# Fitting a minibinder to a Pseudomonas VOC family protein

How can a small protein cover a patch of greasy side chains without stranding the polar groups among them? That was the problem posed by this site on a VOC family protein from Pseudomonas, where helices and strands placed valine, leucine and proline alongside asparagine, histidine and glutamine. Every structure and binding effect described here was computed, and none was measured.

Target sequence: MMFTHLTVGTNDLVKAHAFYNLVLPTLGYVCLASMENSAVWGGADSRFVVLKPTDGNVATVGNGVTIGFTAPTRAAVDEFHKVALQAGGVDAGAPGPRNYGPHVYSAYVRDLDGHKIVATCLNLE

Starting minibinder, 63 residues: SFSEEEIQENMVDSAEEYLKKGLDKKFILLMAKVIIDRLKGMKEEDAKEKLERVKKIVKEALQ

Each round mutated the working design, meaning the best binder so far, and was judged against it.

## Round 1

Phe2Leu, Ser14Ala and Val34Thr together were predicted to bind far worse. In the binder, loop residue Phe2 had rested on the target's Val30 and Leu32, Ser14 in the first helix had hydrogen-bonded to target Asn21, and Val34 in the second had met target Leu22 and Val83. The variant had no reliable placement, and no single mutation could be blamed.

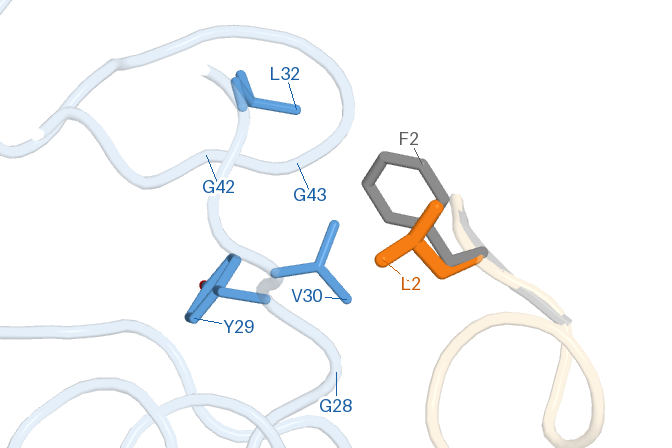
Phe2Leu near target Val30 and Leu32, with the variant laid onto the earlier pose, the old side chain gray, the new one orange and target residues blue. Each close-up shows one of several predicted models, with close polar atoms joined by dashes; some don't hold up in repeat predictions, and the text doesn't count them.

## Round 2

Ser1Asn, Phe2Asp and Tyr18Met were predicted to destabilize the complex. Binder Ser1 had only grazed target Ala44, while Tyr18, in the first helix, had leaned on target Ala18 and hydrogen-bonded to its backbone. The pose became uncertain, perhaps because aspartate brought charge to the nonpolar patch that Phe2 had covered.

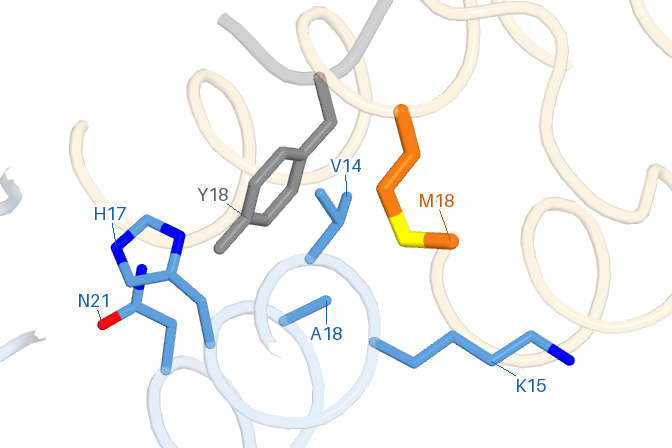
Tyr18Met beside target His17, Ala18 and Asn21.

## Round 3

Ile7Lys was predicted to bind worse. From the binder's first helix, isoleucine had covered target Pro25, Gly28 and Val30. Lysine gave no dependable pose, plausibly because that surface offered its charge no partner.

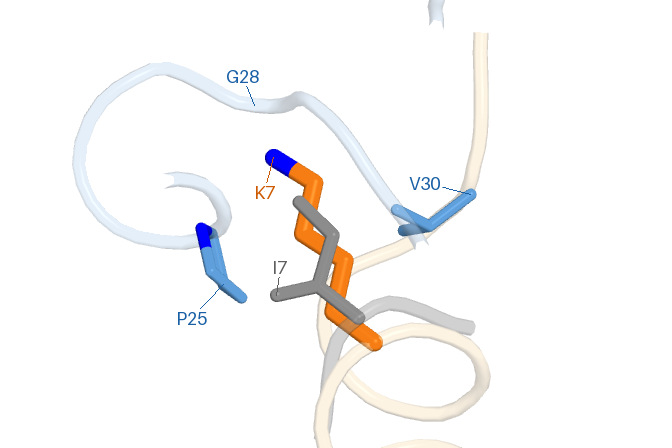
Ile7Lys beside target Pro25, Gly28 and Val30.

## Round 4

Glu17Pro left predicted binding about the same, and was not kept. Glutamate had only brushed target His17, and proline made no lasting contact. Binder Ser14 lost target Asn21 while binder Asn10 gained target Cys31. Proline usually strains a helix, and the contacts did not explain this tolerance.

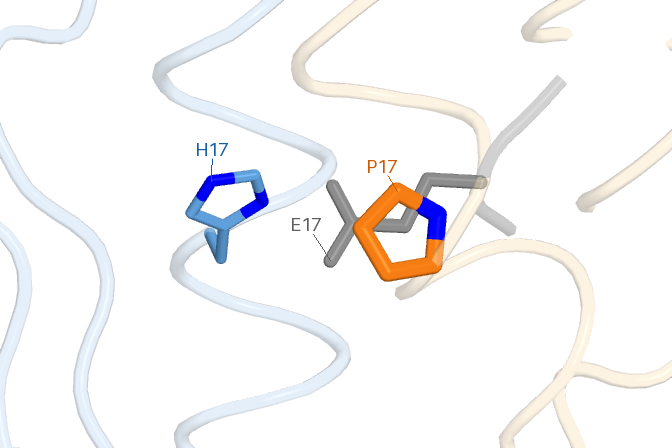
Glu17Pro near target His17.

## Round 5

Lys33Met was predicted to destabilize the complex, and its placement was uncertain. This lysine in the binder's second helix had scarcely reached target Gln86, so its contacts did not account for the loss.

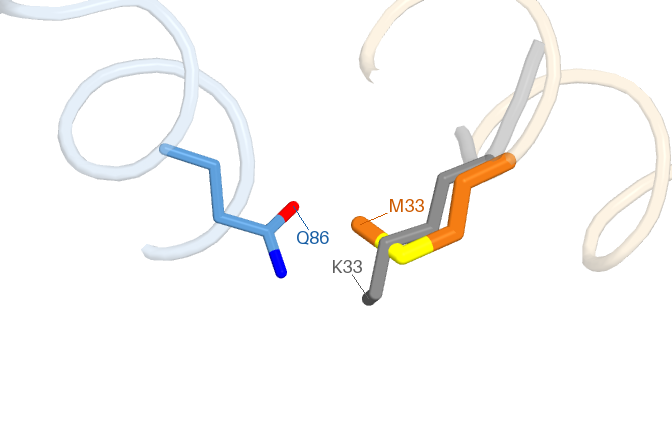
Lys33Met near target Gln86.

## Round 6

Lys26Glu made little difference to predicted binding and was set aside. Neither side chain at this second-helix position steadily touched the target, which probably made the charge reversal harmless.

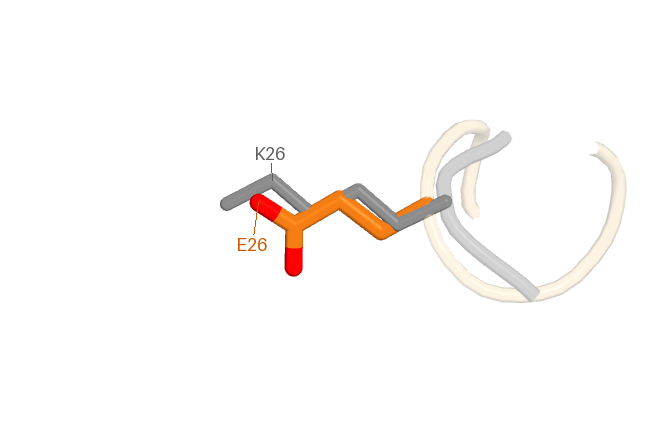
Lys26Glu, with no target residue close enough to draw.

## Round 7

With Ile7Leu, Lys33Ser and Val34Leu, the binder was predicted to bind worse and had no trustworthy pose. The leucines kept two contact positions greasy but moved their branch points, which may have spoiled the fit against target Pro25 or Val83. Losing binder Lys33 could equally have been responsible.

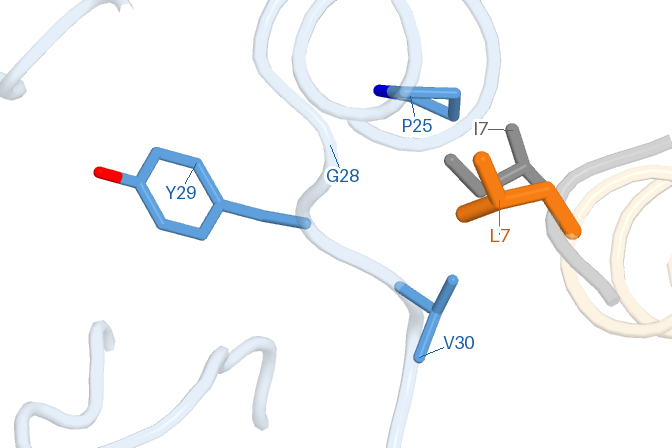
Ile7Leu beside target Pro25, Gly28 and Val30.

## Round 8

Leu30Tyr was predicted to destabilize the complex. Leucine, in the binder's second helix, had nestled among target Leu22, Gln86 and Ala87. No clear pose emerged with tyrosine, suggesting that its long, hydroxyl-tipped ring fitted that space poorly.

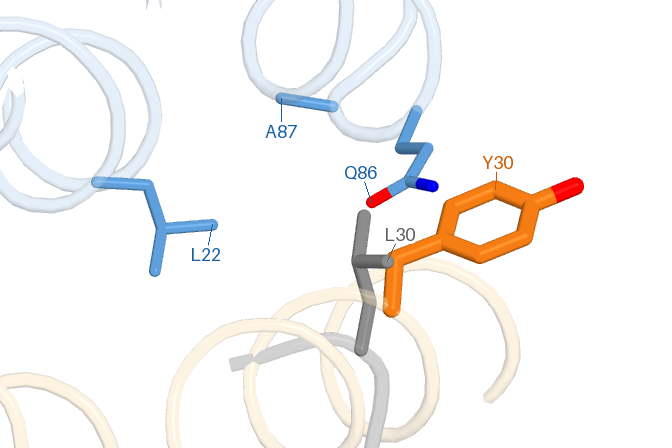
Leu30Tyr among target Leu22, Gln86 and Ala87.

## Round 9

Tyr18Leu, Lys33Tyr and Arg38Ile were predicted to bind far worse, with no dependable placement. Binder Tyr18 and Arg38 had hydrogen-bonded to the target backbone at Ala18 and Pro25, respectively, which neither replacement side chain could do. Their effects could not be separated from the new ring at binder position 33.

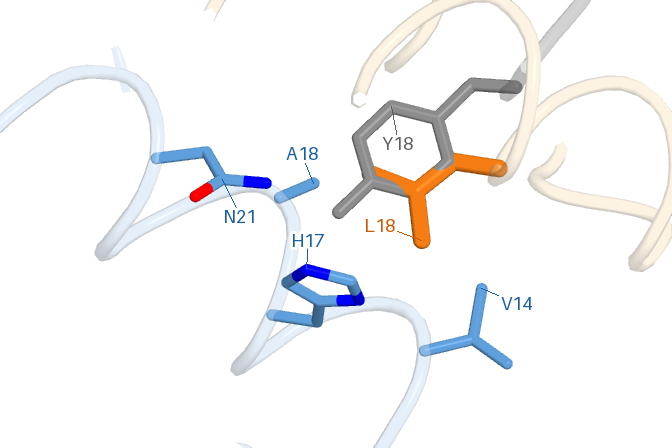
Tyr18Leu beside target Val14, Ala18 and Asn21.

## Round 10

Met11Asp was predicted to destabilize the complex severely. Methionine had reached from the binder's first helix onto target Pro25, and the variant had no reliable pose. A short carboxylate was probably costly to strip of water against that nonpolar ring.

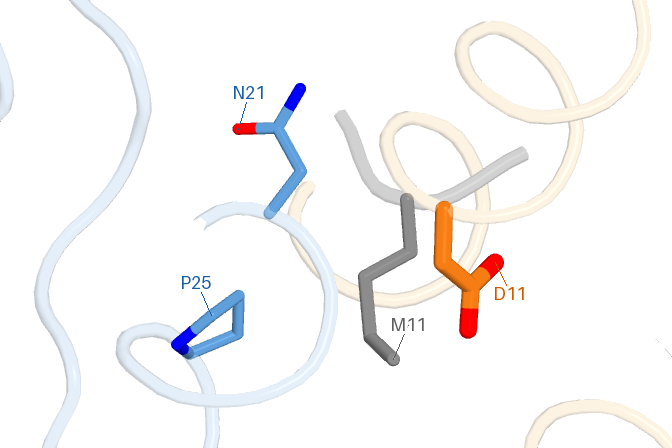
Met11Asp near target Asn21 and Pro25.

## Round 11

Glu17Ile was predicted to bind about as well as the working design, which was retained. Like proline, isoleucine made no steady target contact, and binder Leu23 slipped off target Val14. Position 17 of the binder seemed to contribute little.

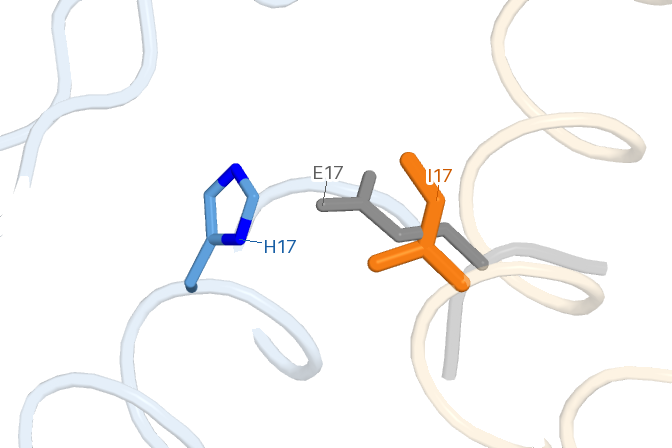
Glu17Ile near target His17.

## Round 12

Tyr18Met alone was predicted to bind better and became the working design. Methionine gave up the hydrogen bond to target Ala18 but packed against both that residue and His17, perhaps helped by its flexibility. Binder Glu17 also gained a hydrogen bond to target Ser34, and binder Leu23 reached target Lys15. In hindsight, the loss in round 2 probably came from Ser1Asn, Phe2Asp or both.

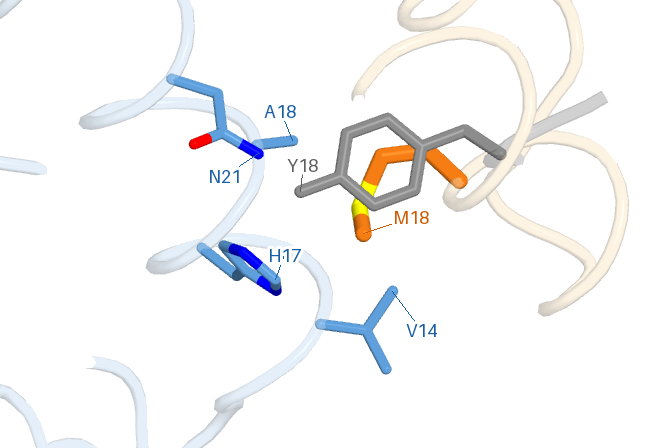
Tyr18Met beside target Val14, His17, Ala18 and Asn21.

## Round 13

Phe2Tyr, Leu23Ile and Val34Ile were predicted to stabilize the complex greatly, and all were carried forward. Binder Tyr2 stayed on target Val30 and Gly43 but left Leu32. Ile23, in the loop between the binder's helices, added target Ala18 to its contacts with Val14 and Lys15. Binder Ile34 kept target Val83 but released Leu22.

Elsewhere, binder Met18 shifted from target His17 to Asn21, binder Lys21 reached target Val14, and binder Ser14 lost its hydrogen bond. The mutations may have seated the whole binder more snugly, but none could be credited individually.

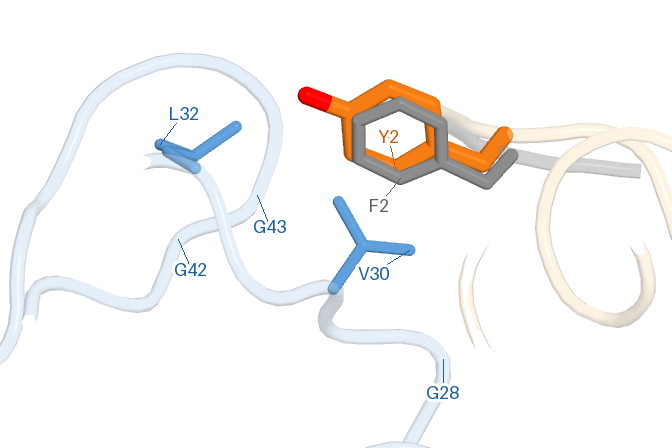
Phe2Tyr near target Val30, Leu32 and Gly43.

## Round 14

Asn10Ile, Lys21Leu and Met31Tyr were predicted to bind far worse, leaving the pose unresolved. Binder Asn10 had hydrogen-bonded to the backbone of target Cys31, and binder Lys21 to target Ser34. Met31, in the binder's second helix, had lain on target Asn21 and Leu22. Lost polar anchors, crowding by the ring, or both could have been the cause.

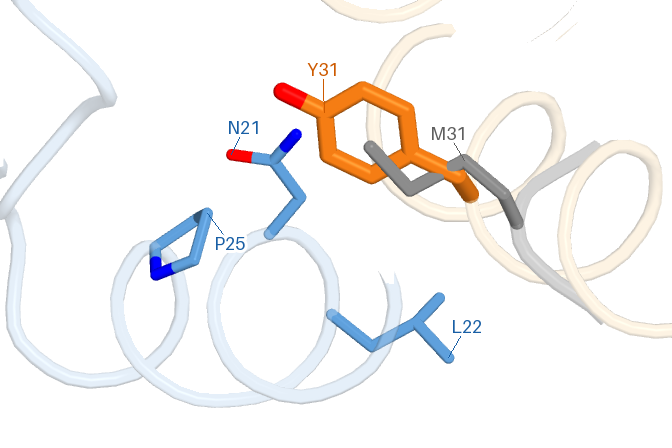
Met31Tyr near target Asn21, Leu22 and Pro25.

## Round 15

Leu30Asp was predicted to destabilize the complex sharply. Aspartate abandoned target Leu22 and Ala87 and only skimmed Gln86. The binder shifted, with its Tyr2 leaving target Gly43 and its Ile7 moving from target Gly28 to Pro25. Together with round 8, this suggested a need for a medium-sized nonpolar side chain.

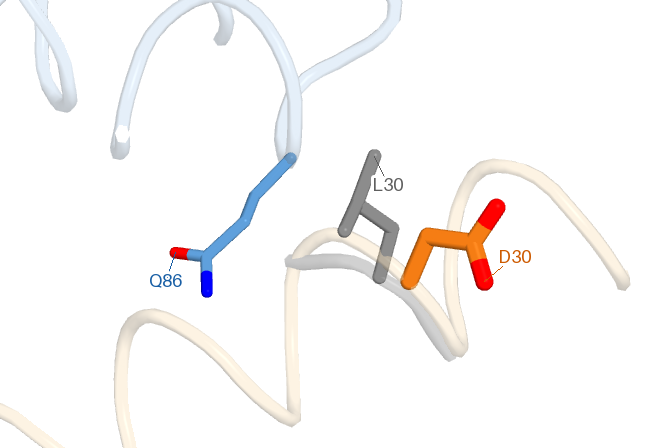
Leu30Asp near target Gln86, with the old binder laid onto the new pose.

## Round 16

Lys21Arg left the predicted stability of the complex essentially unchanged, so lysine stayed. At the end of the binder's first helix, arginine preserved the packing on target Val14 and His17 and the hydrogen bond to Ser34. An added bond to the backbone of target Met35 brought no evident benefit.

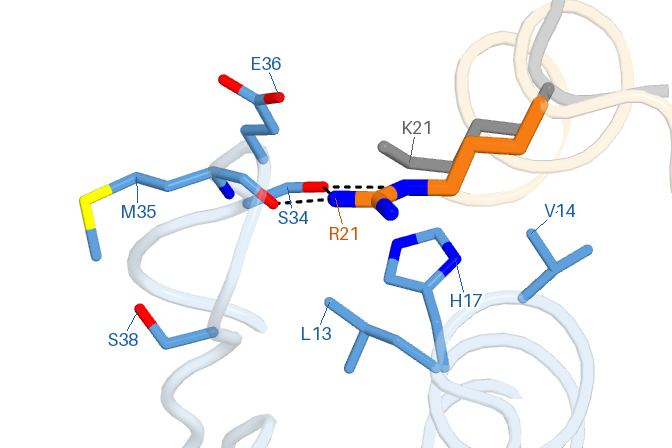
Lys21Arg near target Val14, His17, Ser34 and Met35.

## Round 17

Ser14Asn was predicted to bind worse. Serine had simply rested against target Asn21, and asparagine added a hydrogen bond to it. However, binder Met18 lost that same residue, and binder Lys21 lost its packing on target Val14 and His17. The larger side chain may have propped the helix away.

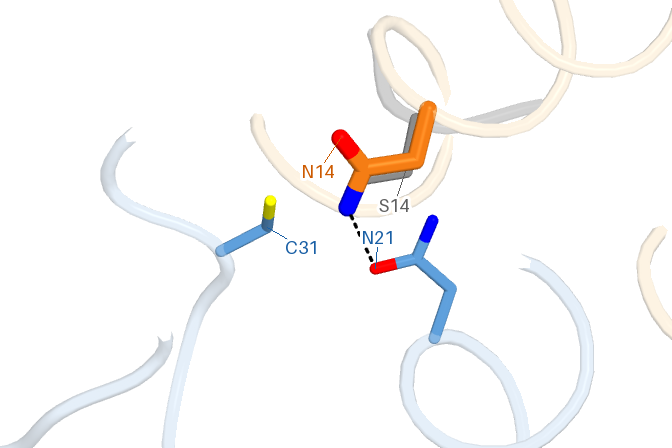
Ser14Asn beside target Asn21 and Cys31.

## Round 18

Met31Leu was predicted to bind far worse. Leucine kept target Leu22 but missed Asn21, while binder Glu17 and Lys21 lost their packing on target His17, and the lysine also left Val14. Methionine's longer, unbranched chain apparently supplied a fit that greasiness alone could not.

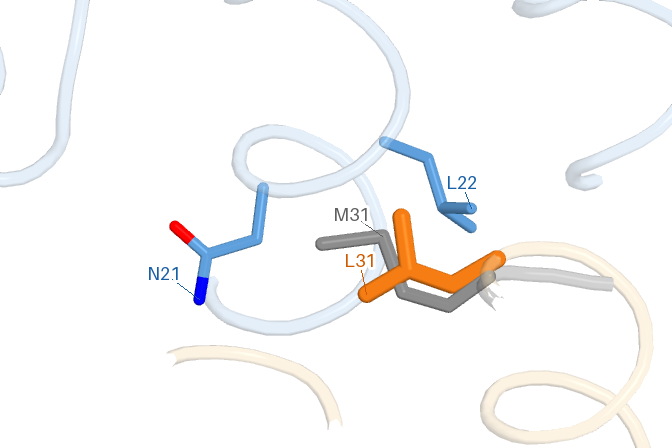
Met31Leu beside target Asn21 and Leu22.

## What this target wanted

The best design came from round 13. It carried Phe2Tyr, Tyr18Met, Leu23Ile and Val34Ile, and was predicted to bind far better than the starting binder, with a confidently modelled interface.

Final sequence: SYSEEEIQENMVDSAEEMLKKGIDKKFILLMAKIIIDRLKGMKEEDAKEKLERVKKIVKEALQ

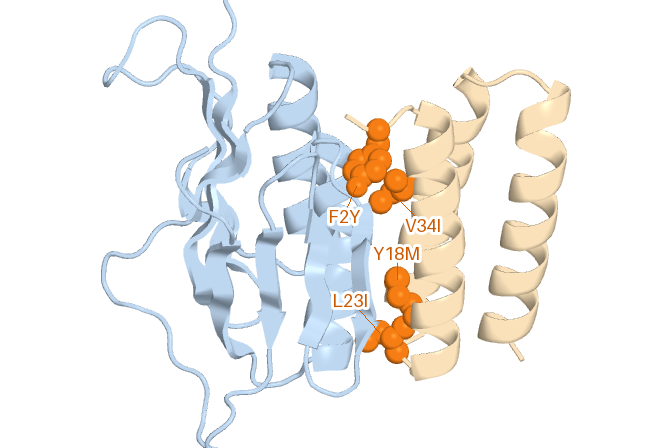
The final complex, with the target pale blue, the binder pale orange and the side chains that differ from the start as orange spheres.

The predictions favored well-fitted nonpolar side chains on both binder helices: Ile7 and Met11 over target Gly28 and Pro25, Met18 on target Ala18 and Asn21, Leu30 among target Leu22, Gln86 and Ala87, and Met31 on target Asn21 and Leu22. Binder Tyr2, Ile23 and Ile34 were supported only as a group, and binder Phe27, on target Ala18 and Leu112, was never varied.

Among the binder's polar positions, the models preferred small serine to asparagine at 14 and accepted lysine or arginine at 21, facing target Ser34. Binder Asn10 bonded to the target backbone but was never changed alone. Binder positions 17 and 26 tolerated the substitutions tried, whereas lysine did better than methionine at 33.

The predictions argued against charge at binder positions 7, 11 and 30, tyrosine at 30 and leucine at 31. Overall, they favored close packing over extra hydrogen bonds.